A protein surface that mixes aromatic rings with charged groups poses a double problem: a binder has to cover the greasy parts while leaving the polar ones with partners or water. The target here, an HTH LytTR-type domain-containing protein from Butyricicoccus, has such a site, where a helix bearing phenylalanine and tryptophan lies beside loops containing aspartate and histidine.

Target sequence: MLPSNENLPPHLRIISKRARLEIPVSEIHFIEVFDWKCIVHCNAGVQHETNMPLKDIQNRLPSGQFIRCNRSFLVNLDHVSSVEKDALITDGGASVPISIRSRPEVRRICADYFWQKADIT

The binder is a 121-residue nanobody, starting as: QVQLVESGGGLVQAGGSLRLSCTASGYNYTIKAMAWYRQAPGKERELVAAIIANVDIFYADSVKGRFTISRDNTKNTVSLQMDSLKPEDTAVYYCNALMGNTVTGEYENFWGQGTQVTVSS

Co-folded model of the target and the binder:
């Protein structure tokens, strides 16, 4: 039985400056709403802008891998380096704020995600 | 590429204290979780304490209130402060780190070589 295409690495498809881009999800650190656009922040400080709304980007990403820590930010849990009281620190060093109401749930989700990855239990 | 260096073990009288450290090194990696395990002669290895993404901390019942796990992000170091030591804490202590690759987002567990802790009565 051959593996299905669903096992291929996921990509985010966007239009950026009139060009079609396919961005490997593994390279995405976080996405923010800035200056009426979304900015996709990737490895090595690379950024891509798009007119695609954040909600639509979220719906195109793998379920459970990204967290909406406030209305303006969507963070890849695989690139979170530290979970602070009021922010997620990403592998590139960016500090992404967590909305006050979401802090307990965001922290719990991060802990659960990394417990599963650590396979301690 | 990744190396874990454990330190701080030794011989101590009952009631004394020791501080274990585990320092991870490796370009393009961050610590996502770290755990201390111990193994006494003739016993199975047991989880002692774990720290997950600076958010969630676990202690085995036998060490609660006596041991404190902490992380120093500036040196990629996790420490285990062991107070009020008892002869039954005598064991080889191992650190295990879940490291995330900052480029690929992939995870890998690394083990230290172990450090002996001996508590005399």
């Amino acid at each position: 039985m051959l593996p299905s295409n669903e096992n291929l690495p996921p990509h985010l498809r966007i239009i950026s400056k009139r060009a079609r881009l396919e961005i490997p999800v593994s390279e995405i650190h976080f996405i923010e709403v800035f200056d009426w656009k979304c900015i996709v922040h990737c490895n090595a400080g690379v950024q891509h802008e798009t007119n695609m709304p954040l909600k639509d980007i979220q719906n195109r990403l793998p379920s459970g891998q990204f967290i909406r820590c406030n209305r303006s930010f969507l963070v890849n849990l695989d690139h979170v380096s530290s979970v602070e009281k009021d922010a997620l620190i990403t592998d590139g060093g960016a500090s992404v704020p967590i909305s006050i109401r979401s802090r307990p749930e965001v922290r719990r989700i991060c802990a659960d995600y990394f417990w599963q990855k650590a396979d301690i239990t | 590429q990744v190396q874990l260096v454990e330190s701080g073990g030794g011989l101590v009288q009952a009631g004394g204290s020791l501080r274990l450290s585990c320092t991870a090194s490796g370009y393009n990696y961050t610590i996502k979780a770290m755990a201390w395990y111990r193994q006494a002669p003739g016993k199975e290895r047991e989880l002692v304490a774990a720290i997950i993404a600076n958010v969630d901390i676990f202690y085995a019942d036998s060490v609660k209130g006596r041991f404190t796990i902490s992380r120093d992000n500036t040196k990629n170091t996790v420490s285990l402060q062991m107070d009020s030591l008892k002869p039954e804490d005598t064991a080889v202590y191992y650190c295990n780190a879940l490291m995330g690759n900052t480029v690929t987002g992939e995870y890998e567990n690394f083990w230290g070589q172990g450090t002996q802790v001996t508590v005399s009565s």

All structures and outcomes come from a predictive model, and no binding has been measured. Residues are numbered sequentially along each chain, without an antibody numbering scheme; CDR1 to CDR3 are the nanobody's binding loops. Each round mutates the baseline, the best design so far, and is compared with it.

## Round 1: position 102

Is binding gained or reduced by changing threonine 102 to leucine in CDR3?

Prediction: Greatly reduced. Binder Thr102 packs against target Asp91 and hydrogen-bonds through its backbone to target His79. The mutant cannot be placed reliably on the target, so its contacts are unknown. The baseline stays.

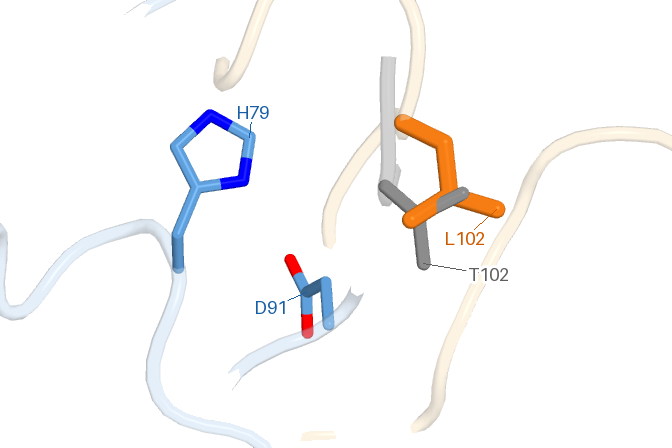
Threonine 102 to leucine, with the old side chain gray, the new one orange, and target His79 and Asp91 blue. In every panel, a dashed line is a polar contact in that particular model; some don't hold up in repeat predictions, and the text doesn't count them.

## Round 2: position 58

How does phenylalanine 58 to lysine, in CDR2, look for binding?

Prediction: Unremarkable, with binding about unchanged. Both side chains lie against target Trp115, suggesting that lysine's hydrocarbon stem can stand in for the ring. Binder Ala50 and Asp56 also reach that tryptophan, while binder Ile52 leaves target Ala111. The mutation is not kept.

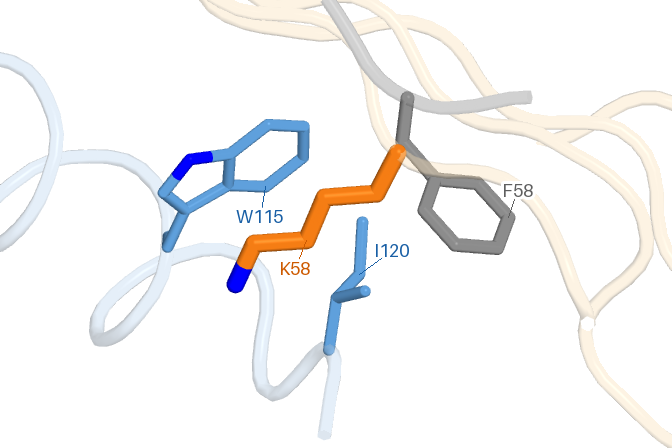
Phenylalanine 58 to lysine, with target Trp115 and Ile120.

## Round 3: positions 101, 104 and 109

Do asparagine 101 to histidine, threonine 104 to tyrosine and asparagine 109 to tyrosine together rate as positive, negative or null for affinity?

Prediction: Negative, most likely. All three CDR3 positions start at the interface's fringe, and the first two remain there. Binder Tyr109 packs against target Ala118 and hydrogen-bonds to the target backbone at Lys117 and Ala118. These added contacts do not explain the loss, and the baseline stands.

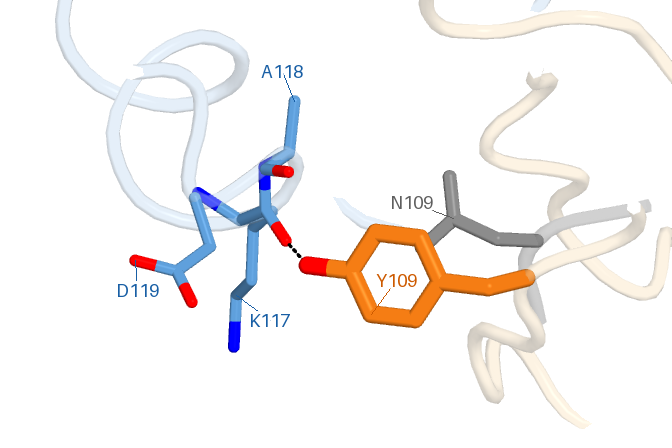
Asparagine 109 to tyrosine, with target Lys117, Ala118 and Asp119.

## Round 4: positions 31, 107 and 109

What do isoleucine 31 to leucine, tyrosine 107 to arginine and asparagine 109 to phenylalanine do to binding?

Prediction: They weaken it sharply. In CDR3, binder Tyr107 hydrogen-bonds to target Asp78 and packs against target Phe114 and Lys117. Arginine forms a salt bridge with that aspartate, but loses the phenylalanine contact and brings positive charge near the lysine. That may be costly, though the mutations are not separated. Binder Leu31 stays peripheral in CDR1, and Phe109 meets target Lys117 and Ala118. None is kept.

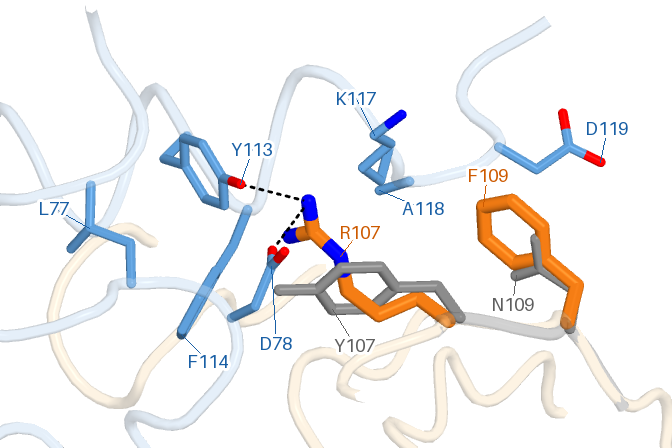
Tyrosine 107 to arginine and asparagine 109 to phenylalanine, with target Asp78, Phe114, Lys117 and Ala118.

## Round 5: positions 52, 58 and 107

Are isoleucine 52 to histidine, phenylalanine 58 to tyrosine and tyrosine 107 to alanine likely to make the binder stickier?

Prediction: No, likely far less sticky. The original CDR2 and CDR3 residues together cover target Ala111, Phe114, Trp115 and Lys117. A more polar residue at 52 and a missing ring at 107 could spoil that cover, but no trustworthy complex emerges to show it. The baseline holds.

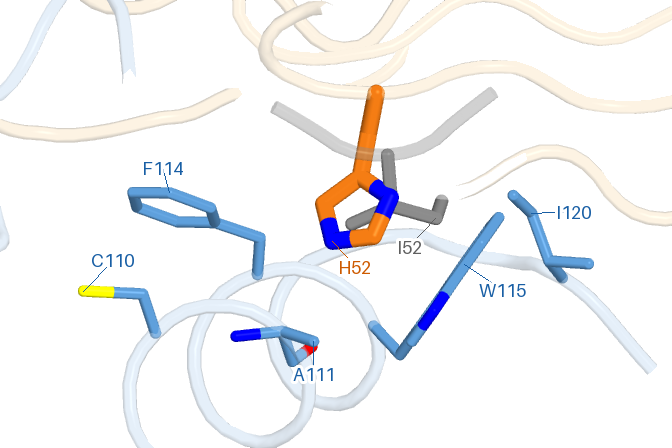
Isoleucine 52 to histidine, with target Ala111, Phe114 and Trp115.

## Round 6: positions 58 and 107

Could phenylalanine 58 to lysine with tyrosine 107 to phenylalanine boost affinity?

Prediction: Yes, the pair likely boosts it, and both enter the baseline. Binder Lys58 keeps the contact with target Trp115. Binder Phe107 gives up the hydrogen bond to target Asp78, yet still packs against target Asp78, Phe114 and Lys117, and adds Tyr113. Since Lys58 alone is neutral, Phe107 probably drives the gain, suggesting that the ring matters more than the hydroxyl.

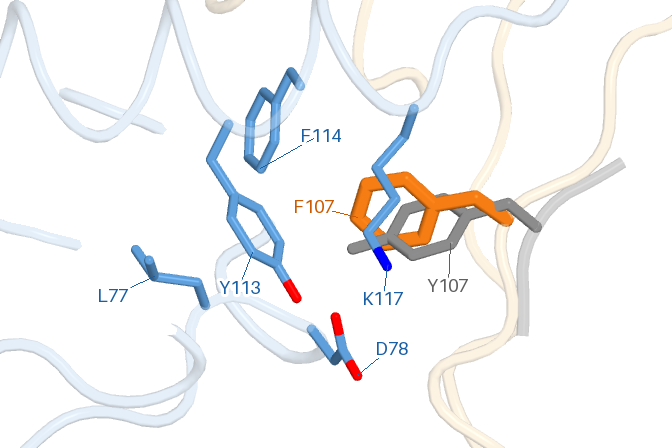
Tyrosine 107 to phenylalanine, with target Asp78, Tyr113, Phe114 and Lys117.

## Round 7: position 58

Is binding gained or reduced with lysine 58 to tyrosine?

Prediction: Reduced, so Lys58 stays. Either CDR2 side chain rests on target Trp115, and the contacts leave the difference unexplained.

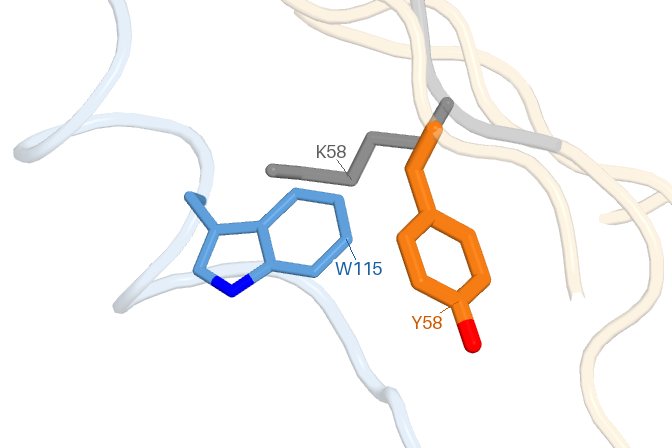
Lysine 58 to tyrosine, with target Trp115.

## Round 8: position 102

How does threonine 102 to leucine look on the current baseline?

Prediction: Very poor; binding deteriorates greatly. The residue still touches target Asp91, but its backbone hydrogen bond moves from target His79 to Asn43. Binder Thr30, Ile52 and Ala53 each lose a packing contact, although Thr30 gains a hydrogen bond to target Asp91. Leucine may fit badly enough to shift the whole binder. Thr102 stays.

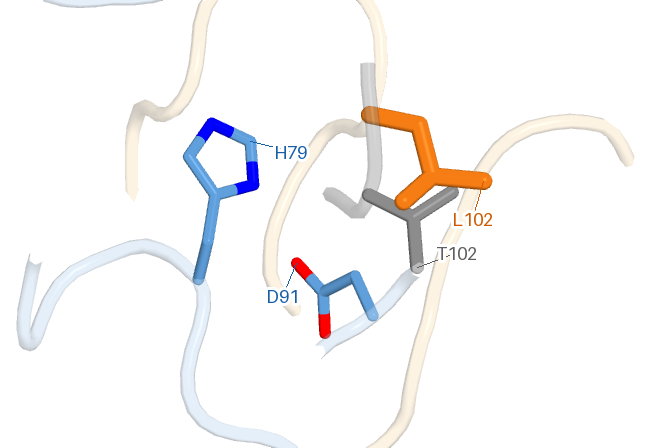
Threonine 102 to leucine, with target His79 and Asp91.

## Round 9: position 53

Is alanine 53 to leucine, in CDR2, positive, negative or null for affinity?

Prediction: Positive, most likely, and Leu53 joins the baseline. Alanine touches target Val83, Ala111 and Phe114; leucine spans target Ser81 and Phe114, plausibly filling the space between strand and helix better. New hydrogen bonds also link binder Thr30 to target Asp91 and binder Lys32 to the backbone of target Asp78.

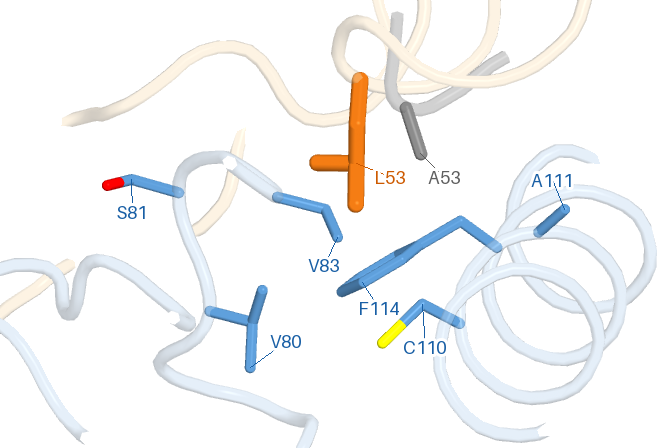
Alanine 53 to leucine, with target Ser81, Val83, Ala111 and Phe114.

## Round 10: position 50

What does alanine 50 to proline do to binding?

Prediction: It weakens binding. Alanine contacts target Trp115 and Ile120, whereas proline keeps only the tryptophan. Binder Leu53 gains target Val80, but binder Val55 loses target Val83, Arg107 and Ala111. Proline's constrained backbone may distort CDR2. Ala50 remains.

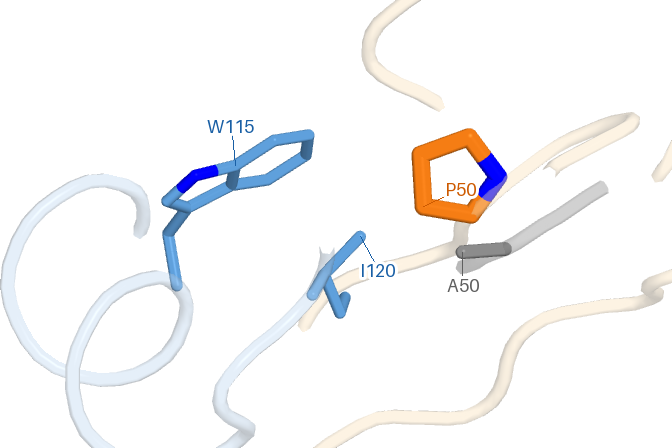
Alanine 50 to proline, with target Trp115 and Ile120.

## Round 11: position 102

Is threonine 102 to valine likely to make the binder stickier?

Prediction: No, likely unchanged, so Thr102 stays. On this baseline both residues pack against target Asp91. Valine has threonine's shape without its hydroxyl, so, given the leucine results, this CDR3 position seems to prefer a compact side chain branched close to the backbone.

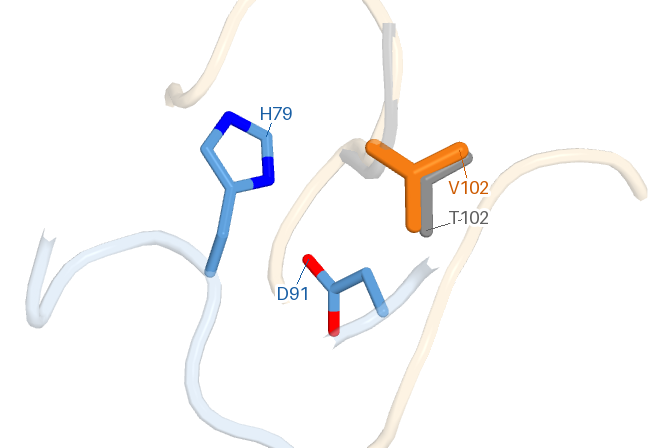
Threonine 102 to valine, with target His79 and Asp91.

## Round 12: position 109

Could asparagine 109 to leucine boost affinity?

Prediction: No, binding likely stays level. Both CDR3 side chains only graze target Ala118, so the greasier one probably has little to bury. New hydrogen bonds from binder Asn54 and Arg71 to target Arg107 and Ser81, respectively, bring no evident benefit. The baseline is unchanged.

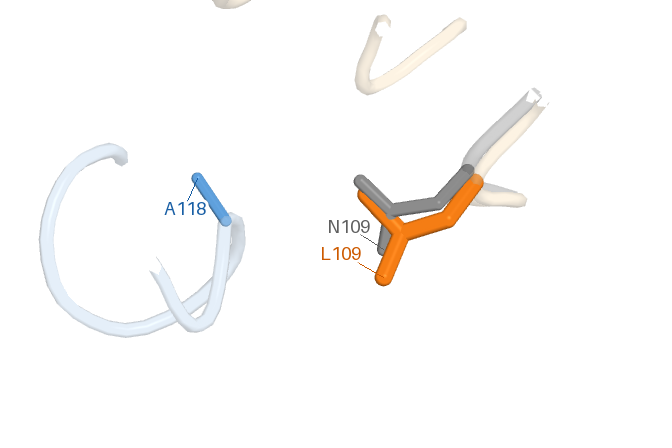
Asparagine 109 to leucine, with target Ala118.

## Round 13: positions 30 and 109

Is binding gained or reduced with threonine 30 to serine and asparagine 109 to histidine?

Prediction: Neither; it is about the same. In CDR1, serine preserves threonine's hydrogen bond to target Asp91. Histidine goes beyond asparagine's glancing contact to pack against target Ala118 and hydrogen-bond to its backbone. Neither mutation is kept.

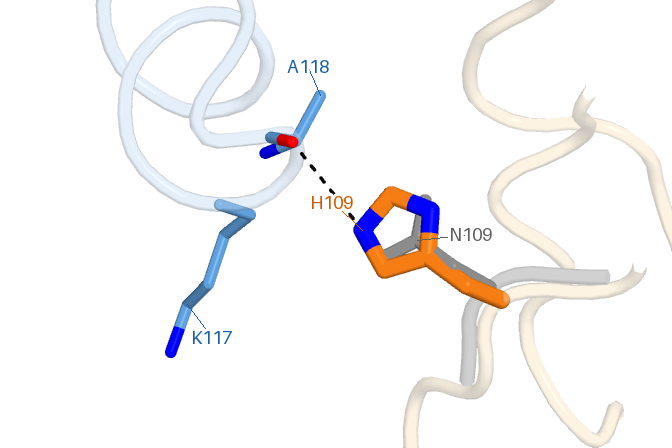
Asparagine 109 to histidine, with target Lys117 and Ala118.

## Round 14: position 109

How does asparagine 109 to histidine look by itself?

Prediction: Unremarkable, with binding unchanged. The same contacts with target Ala118 appear; a hydrogen bond at the rim may merely replace one to water. Comparison with round 13 suggests that binder Ser30 is neutral too. The baseline stands.

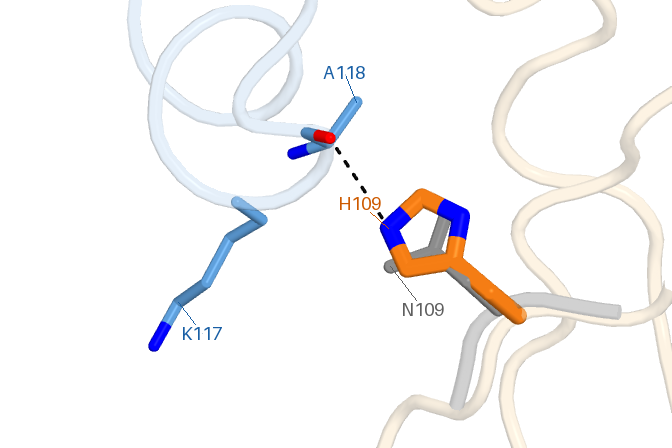
Asparagine 109 to histidine, beside target Lys117 and Ala118.

## Round 15: positions 30, 33 and 52

Are threonine 30 to serine, alanine 33 to isoleucine and isoleucine 52 to valine jointly positive, negative or null for affinity?

Prediction: Null, most likely. Binder Ser30 keeps the bond to target Asp91. In CDR1, Ile33 reaches target Phe114 and Trp115, where alanine only brushes target Ala118. Binder Val52 retains both aromatic contacts but loses target Ala111, and binder Leu47 and Ala50 leave target Ile120. Gains and losses may cancel, and nothing is carried forward.

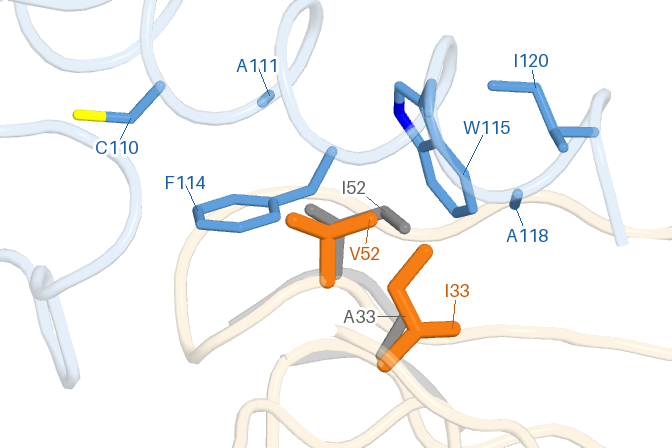
Isoleucine 52 to valine and alanine 33 to isoleucine, with target Ala111, Phe114, Trp115 and Ile120.

## Round 16: positions 31, 50 and 104

What do isoleucine 31 to asparagine, alanine 50 to tryptophan and threonine 104 to glutamate do to binding?

Prediction: They weaken it and are dropped. Binder positions 31 and 104 have little or no contact before or after. Binder Trp50 touches target Trp115 and Ile120, as alanine does, but binder Asp56 loses its hydrogen bond to target Trp115. Crowding in CDR2 is possible, though no single mutation can be blamed.

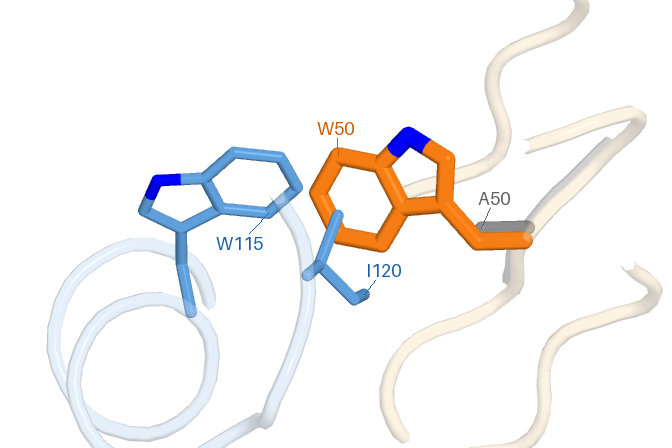
Alanine 50 to tryptophan, with target Trp115 and Ile120.

## Round 17: positions 30, 98 and 100

Are threonine 30 to serine, leucine 98 to phenylalanine and glycine 100 to leucine likely to make the binder stickier?

Prediction: Yes, likely stickier, and all three are kept. Binder Ser30 again bonds to target Asp91. In CDR3, Phe98 covers target Lys117 and Ala118, as leucine does, while Leu100 packs against target Asp78 and His79, where glycine has no lasting contact. The added CDR3 surface plausibly helps, but neither mutation there is tested alone.

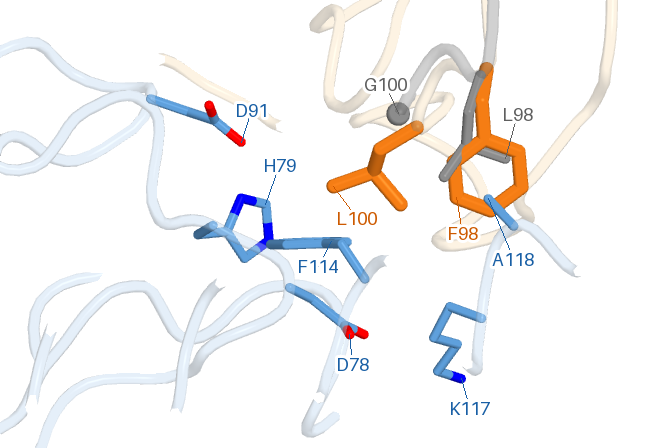
Leucine 98 to phenylalanine and glycine 100 to leucine, with target Asp78, His79, Lys117 and Ala118.

## What the predictions favor

The best design comes from round 17: QVQLVESGGGLVQAGGSLRLSCTASGYNYSIKAMAWYRQAPGKERELVAAIILNVDIKYADSVKGRFTISRDNTKNTVSLQMDSLKPEDTAVYYCNAFMLNTVTGEFENFWGQGTQVTVSS

It differs from the start by Ser30, Leu53, Lys58, Phe98, Leu100 and Phe107, and is predicted to bind far better, with a confidently modelled interface.

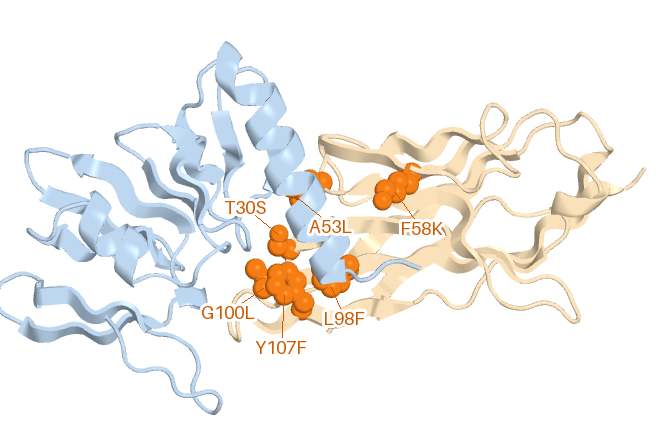
The final complex, with the target pale blue, the binder pale orange, and side chains that differ from the start as orange spheres.

The predictions favor hydrophobic cover around target Phe114, Trp115 and Lys117, supplied by aliphatic side chains at binder positions 52 and 53, a plain aromatic ring at 107 and a large nonpolar residue at 98. Binder Val55, Leu100 and framework Leu47 extend that cover, and lysine serves at 58 against target Trp115.

Polar contacts border this patch. Binder Lys32, never varied, forms a salt bridge with target Asp91 and hydrogen-bonds to the target backbone, while serine or threonine at binder position 30 bonds to the same aspartate. Binder Asn54 and Asp56, also unvaried, add hydrogen bonds from CDR2.

Small residues are favored at two binder positions: alanine at 50, and threonine or valine at 102. The predictions argue against leucine at 102, proline at 50 and tyrosine at 58, and, from combined mutations only, against histidine at 52, tryptophan at 50 and arginine or alanine at 107. Extra contacts at peripheral position 109 bring no predicted gain.